Engineer: The target is O-acetyl-ADP-ribose deacetylase, a regulator of RNase III.

Target sequence: MVDVTVTPEPVTELPDNTIFVFGSNKAGFHGGGAARYAHQHFGAEWGVGDGATGRCYAIDTMSGWEEMRAAVERFLAYAAEHPDLTFWVSRLGTGIAGYPVTEVASLFTHHGDNVVLPASFQTH

Starting binder: NEALIEKEAKKYFPIFAKAFKKLGIPDKKVFKATKAFVKFALAKGNMKKEFKQMLKEVKADAQ

Folding the sequences together gives this model.
């Protein structure tokens, strides 16, 4: 069992009661990167670009900043409603979507105890 | 509404499928995502604009 205070980079396995949170496009075309891996191993579904499926939560990072902010807010609310689960947030939004790490990290400043962030979002 | 989504998805599916052909993605998965795209694009009311944007994203993702 991996004991983590930051999301591993990369995530290759999930502990029990752990959800992989990854960046998606709106329609759920999961052809590459973390989305492809999540589909292959953690139950992400082609056709779902927002919300929970299997052992995953998809966040739409490709529809503009305001939609991404709203998607992260939905995720944080979802995580708060599931305190028995642990959510491992990937470096979403900083790859193909192209947002600066510091801007994406700012969306997660206020999160519950069950949300784990990658080291790069925690600056230091 | 499902019949319209299916009809439109069949129209756009070949174009999206071509973008993923060299990655070997099964047609069923591409079609499922194409249907999701059509549903969102119909709700937005501008299919041509939404298609151009999504195709651009899909091509970048498929590289």
């Amino acid at each position: 069992m991996v004991d983590v205070t930051v999301t591993p980079e990369p995530v290759t396995e999930l502990p029990d009661n752990t959800i992989f949170v990854f960046g998606s496009n709106k329609a759920g075309f999961h052809g590459g990167g973390a989305a492809r891996y999540a589909h292959q191993h953690f139950g992400a579904e082609w056709g779902v670009g927002d919300g929970a499926t299997g052992r995953c939560y998809a966040i739409d990072t490709m529809s503009g900043w305001e939609e991404m902010r709203a998607a992260v807010e939905r995720f944080l609310a979802y995580a708060a409603e599931h305190p028995d689960l642990t959510f491992w947030v990937s470096r979403l939004g900083t790859g193909i979507a192209g947002y600066p790490v510091t801007e994406v990290a700012s969306l997660f400043t206020h999160h519950g105890d069950n949300v784990v962030l990658p080291a790069s979002f925690q600056t230091h | 509404n499902e019949a319209l989504i299916e009809k439109e998805a069949k129209k756009y599916f070949p174009i999206f499928a071509k973008a993923f052909k060299k990655l070997g993605i099964p047609d069923k998965k591409v079609f499922k995502a194409t249907k999701a795209f059509v549903k969102f694009a119909l709700a937005k009311g501008n299919m041509k604009k939404e298609f151009k944007q999504m195709l651009k994203e899909v091509k970048a993702d498929a590289q």

Analyst: None of these binders has been made or tested; all structures and binding effects are predictions.

Engineer: What does L23R+V30T+E57K do? The binder's L23 in helix 1 rests on target G31, V30 in helix 2 grazes target F29 and W46, and E57 in helix 3 lies against target M62.

Analyst: It is predicted to weaken binding sharply. No reliable pose emerges, and the three effects can't be separated. The starting design remains the running best.

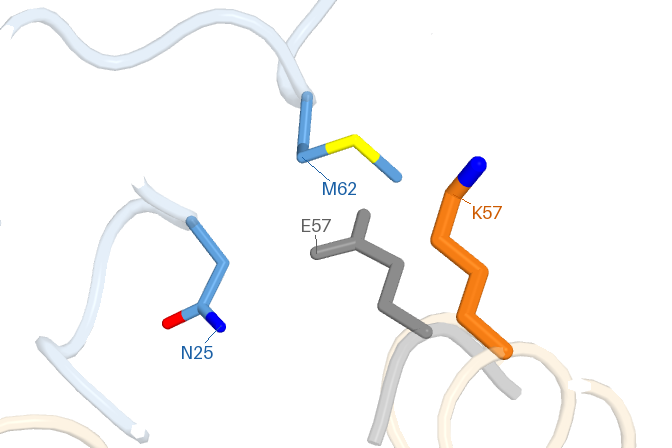
E57K near target N25 and M62, with the old side chain gray, the new one orange and target residues blue. The close-ups each come from a single predicted structure, whose polar contacts are dashed; the discussion ignores those that don't recur across predictions.

Engineer: And K29L? This helix 2 lysine touches target H39 and W46, hydrogen-bonding to the histidine.

Analyst: The design is far less likely to bind, by the model, and has no dependable placement. Leucine can't make that hydrogen bond, though this may not be the cause.

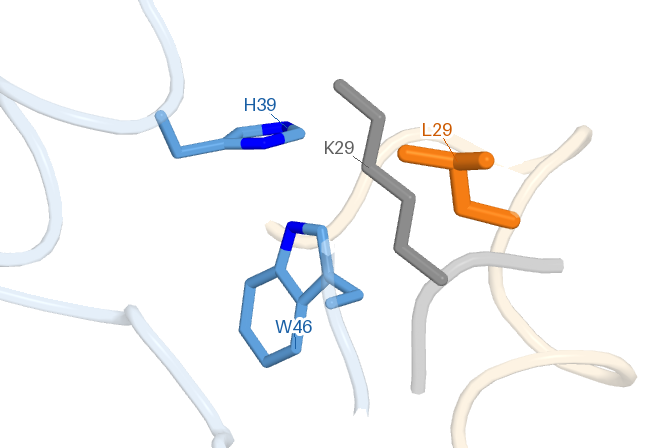
K29L with target H39 and W46.

Engineer: How about L23E+F40E+Q53L? L23 meets target G31, F40 in helix 2 covers target K26 and A27, and Q53 in helix 3 brushes target M62.

Analyst: Together they are predicted to be very harmful, leaving the pose uncertain. Putting charges in place of nonpolar contacts may contribute.

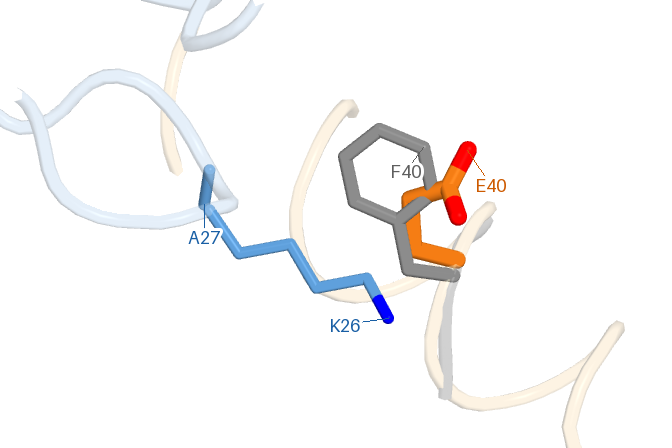
F40E beside target K26 and A27.

Engineer: Suppose only the residue against target M62 changes, with E57Y?

Analyst: Predicted binding weakens greatly, and no convincing complex forms. A rigid aromatic ring may fit this loop less well than a slender polar chain.

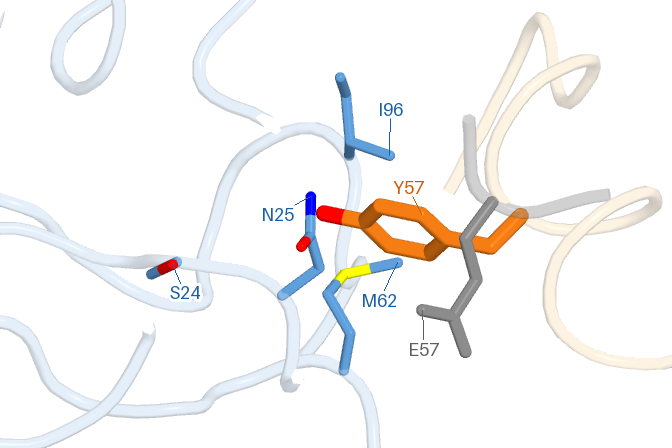
E57Y among target S24, N25, M62 and I96.

Engineer: What of T34W in helix 2, where threonine only skims target F29?

Analyst: It is predicted to do severe harm. The model can't place the binder with confidence, perhaps because tryptophan needs more room than this position offers.

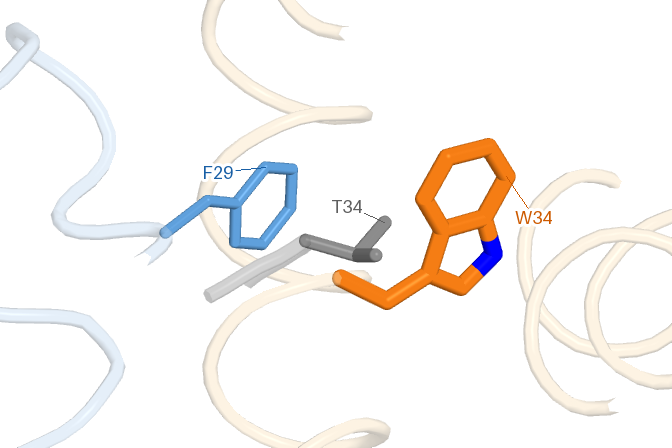
T34W near target F29.

Engineer: Does K29E change things? It reverses the charge touching target H39 and W46.

Analyst: Binding becomes much less likely, by the model. Glutamate hydrogen-bonds to both, but the binder shifts. Its L23 backbone bonds to target R36 and its A33 reaches W46, while its F20 leaves target G31 and W46 and its A36 leaves target A27. The lost packing seems to outweigh the gains.

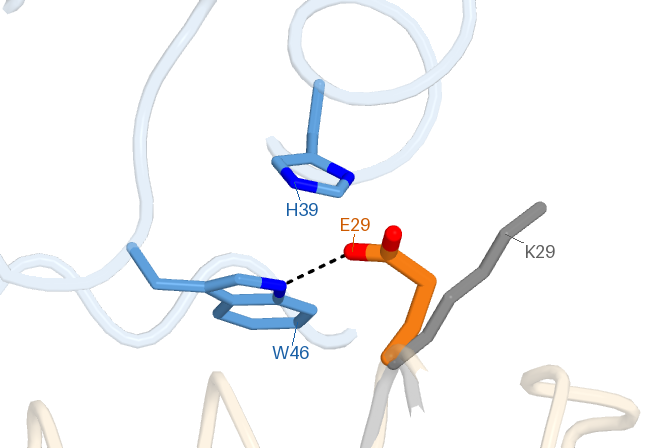
K29E with target H39 and W46.

Engineer: Consider A33P+G45K+M54F. A33 in helix 2 touches target F29, the loop residue G45 has no lasting target contact, and M54 in helix 3 meets target N25, A27 and F29.

Analyst: The set is predicted to weaken binding drastically, with no trustworthy pose. Proline tends to disrupt helices, but any of the three could be responsible.

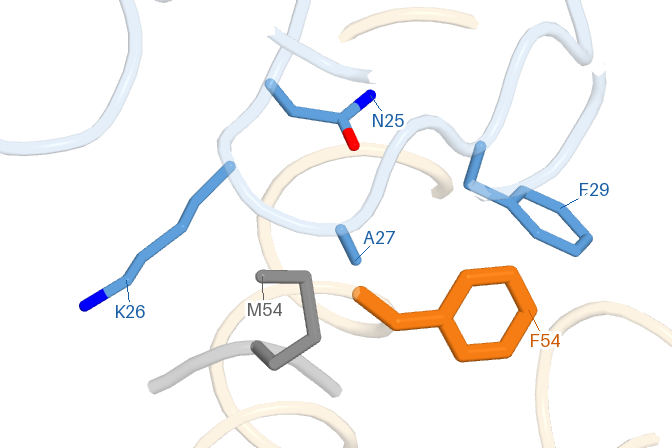
M54F beside target N25, K26, A27 and F29.

Engineer: And A36S? This helix 2 alanine sits against target A27 and G47.

Analyst: It is predicted to strengthen binding and becomes the running best. Serine keeps the packing and hydrogen-bonds to the backbone of both loop residues. Its hydroxyl probably satisfies those polar groups while adding little bulk.

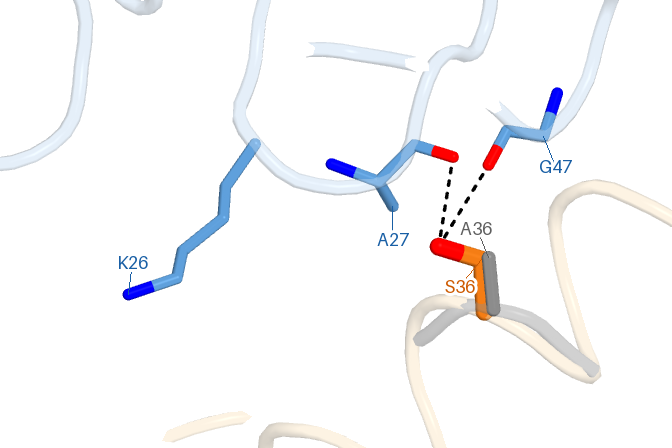
A36S with target K26, A27 and G47.

Engineer: From there, what about F20A+T34R+S36Q? F20 in helix 1 contacts target F29, G31 and W46, T34 skims F29, and S36 has those backbone bonds.

Analyst: This design is much less likely to bind than the running best, by the model, and its placement is unresolved. Lost nonpolar bulk at 20 and crowding at 34 or 36 are all plausible causes.

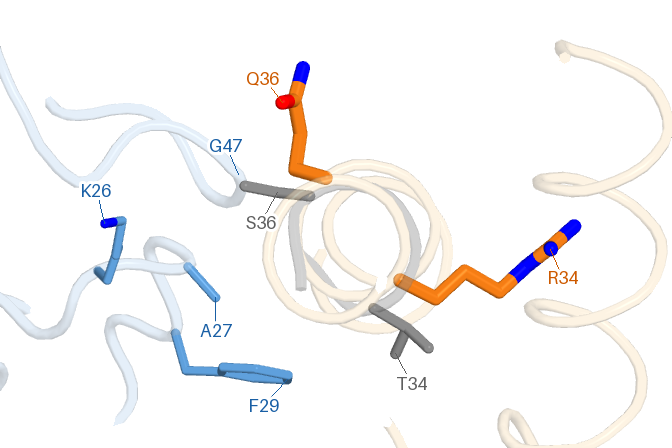
S36Q and T34R near target K26, A27, F29 and G47.

Engineer: Does V30N matter, when valine hardly reaches target F29 and W46?

Analyst: It is predicted to be very harmful, with no credible pose. Such light contacts don't explain that; asparagine may support the binder's helix or core poorly.

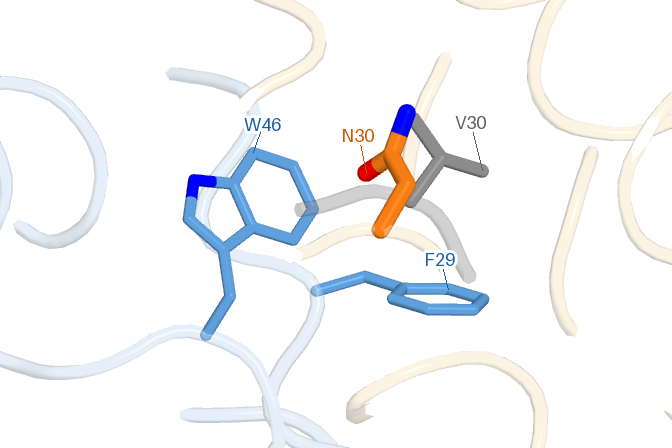
V30N near target F29 and W46.

Engineer: Take F16N+E57V+D61S. F16 in helix 1 leans on target F29, E57 on target M62, and D61 in helix 3 bonds to the backbone of target G31 and G32.

Analyst: Expected binding falls steeply, and the complex is uncertain. Losing an aromatic contact or shortening either acidic side chain could be the cause.

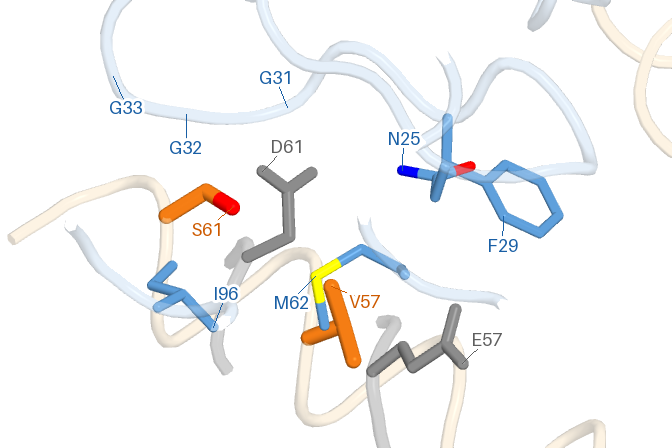
D61S and E57V with target N25, F29, G31, G32, G33, M62 and I96.

Engineer: What happens with K29T+A33M+S36I? These helix 2 residues meet target H39 and W46, target F29, and target A27 and G47, respectively.

Analyst: The model finds binding far less likely and settles on no pose. Isoleucine lacks serine's hydroxyl, and methionine may overfill alanine's space, though neither is examined alone.

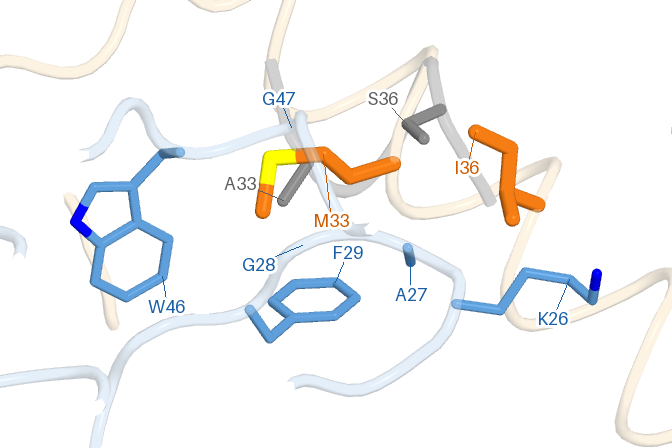
A33M and S36I among target K26, A27, G28, F29, W46 and G47.

Engineer: And F16M+F20Q+F40Q? The first two phenylalanines share target F29, F20 also reaches target G31 and W46, and F40 covers target K26 and A27.

Analyst: Heavy harm is predicted, with no reliable arrangement. The combined loss of nonpolar surface probably undermines the interface or the binder's fold.

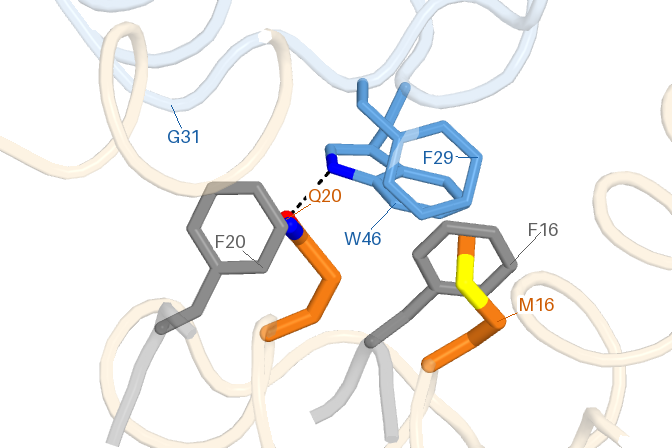
F20Q and F16M near target F29, G31 and W46.

Engineer: How does S36N compare with the serine bonded to target A27 and G47?

Analyst: It is predicted to weaken binding greatly. Asparagine makes neither bond and only grazes those residues. The binder gains packing on target R36, W46 and F29, but its K29 loses target H39 and its K32 loses a salt bridge to target E45. The site apparently needs smallness as well as polarity.

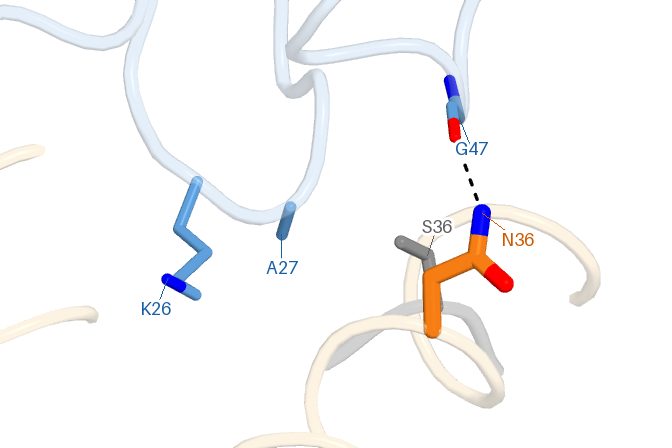
S36N with target K26, A27 and G47.

Engineer: What about F20M+F40H+M54W? F20 touches target F29, G31 and W46, F40 target K26 and A27, and M54 target A27 and F29.

Analyst: Binding is far less likely, by the model, and the pose is in doubt. These reshaped side chains may fit poorly, but no single one can be blamed.

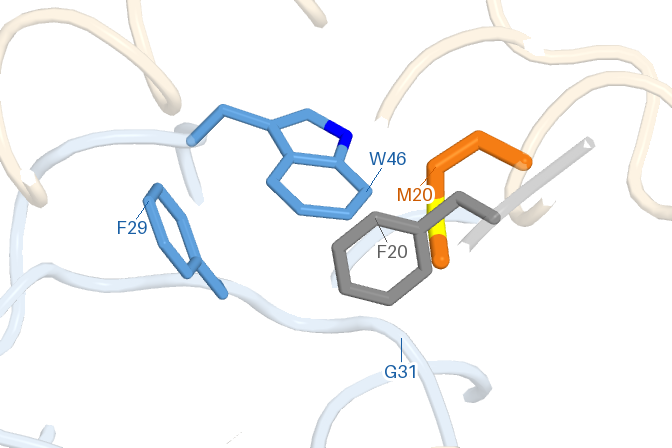
F20M beside target F29, G31 and W46.

Engineer: And E57Q, where glutamate lies against target M62?

Analyst: This mutation is predicted to be helpful and joins A36S in the running best. Glutamine keeps the packing and adds a hydrogen bond to the M62 backbone. The likely reason is that its amide, with similar reach, can donate a bond that charged glutamate can't.

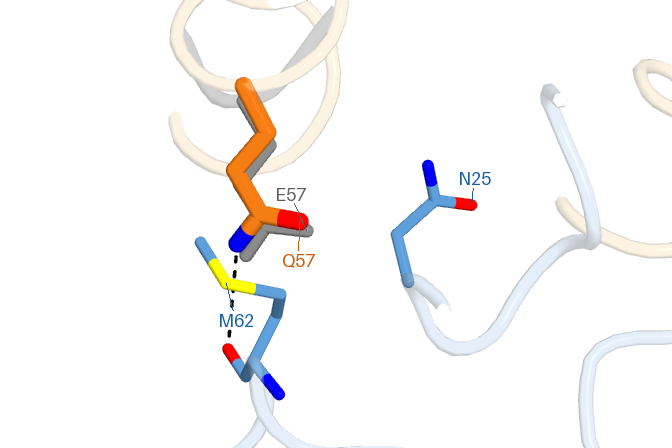
E57Q with target N25 and M62.

Engineer: What does F40K do to the ring's contact with target K26 and A27?

Analyst: Predicted binding weakens sharply. Lysine retains only K26, the binder's S36 stops packing on A27, and its D61 loses its bonds to target G31 and G32. The ring may steady the wider interface, and a positive charge beside K26 is probably unwelcome.

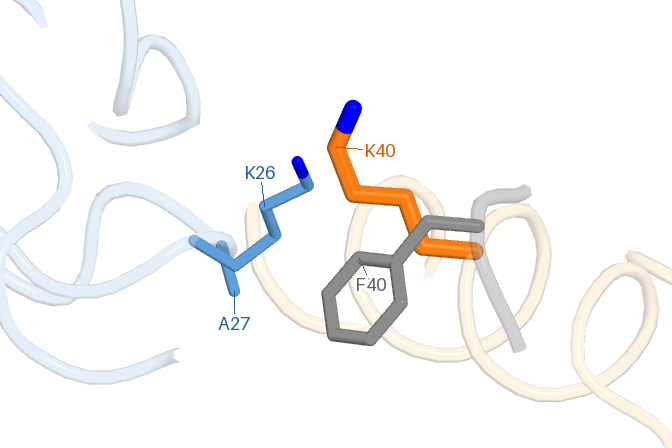
F40K beside target K26 and A27.

Engineer: How does F20I+K29V+D61E fare? F20 contacts target F29, G31 and W46, K29 bonds to target H39 and touches W46, and D61 bonds to the target's G31 and G32 backbone.

Analyst: It is more likely to bind, by the model, and becomes the running best. The binder's I20 and V29 pack only on W46, which its A33 now touches too. E61 keeps the G31 bond and packs on target G31, G32 and I96. Packing around the tryptophan and glutamate's longer reach may help, but no mutation earns individual credit. The H39 bond appears dispensable here, so the K29L result remains unexplained.

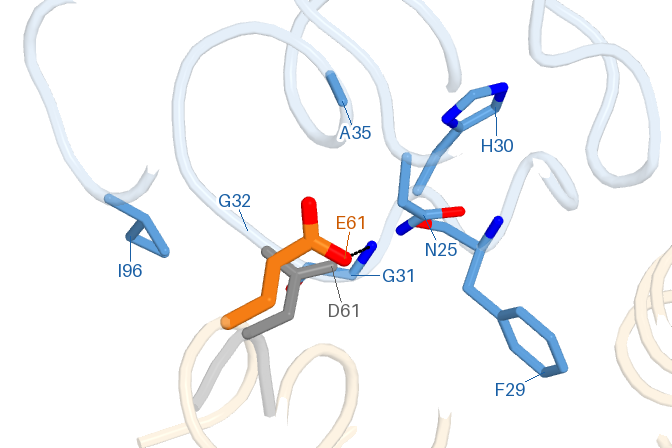
D61E among target N25, F29, H30, G31, G32, A35 and I96.

Engineer: Which design is best overall?

Analyst: That one, carrying F20I+K29V+A36S+E57Q+D61E. It has a confidently modelled interface and is far more likely to bind than the start, by the model.

Final binder: NEALIEKEAKKYFPIFAKAIKKLGIPDKVVFKATKSFVKFALAKGNMKKEFKQMLKQVKAEAQ

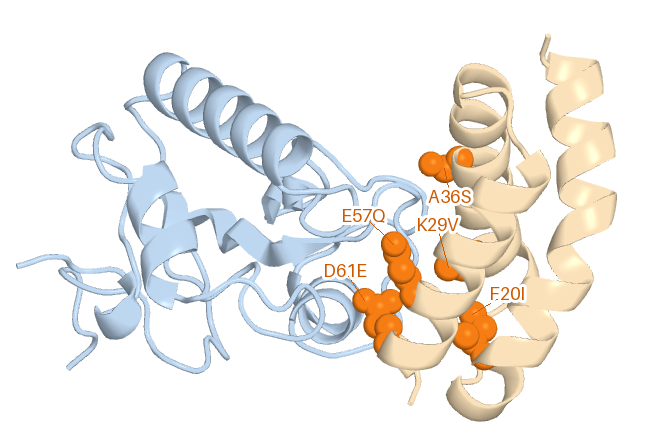
The final complex, with the target pale blue, the binder pale orange and the changed side chains as orange spheres.

Engineer: So what does this target want from a binder?

Analyst: The predictions favor nonpolar cover for its aromatic loop residues. The binder's F16, A33, M54 and V58 surround target F29, while I20, I25, V29 and A33 meet target W46. Binder L23 rests on target G31, and F40 covers target K26 and A27.

They also favor well-sized polar groups against the target's backbone: a small serine at binder position 36 for A27 and G47, glutamine at 57 for M62, and an acidic side chain at 61 for G31. Binder K32 and K44 add salt bridges to target E45 and E67.

The predictions argue against anything larger than serine at 36, charge at 40, tyrosine at 57, and leucine or glutamate at 29. Even marginal contacts deserve care, since asparagine at 30 and tryptophan at 34 are each predicted to be very harmful.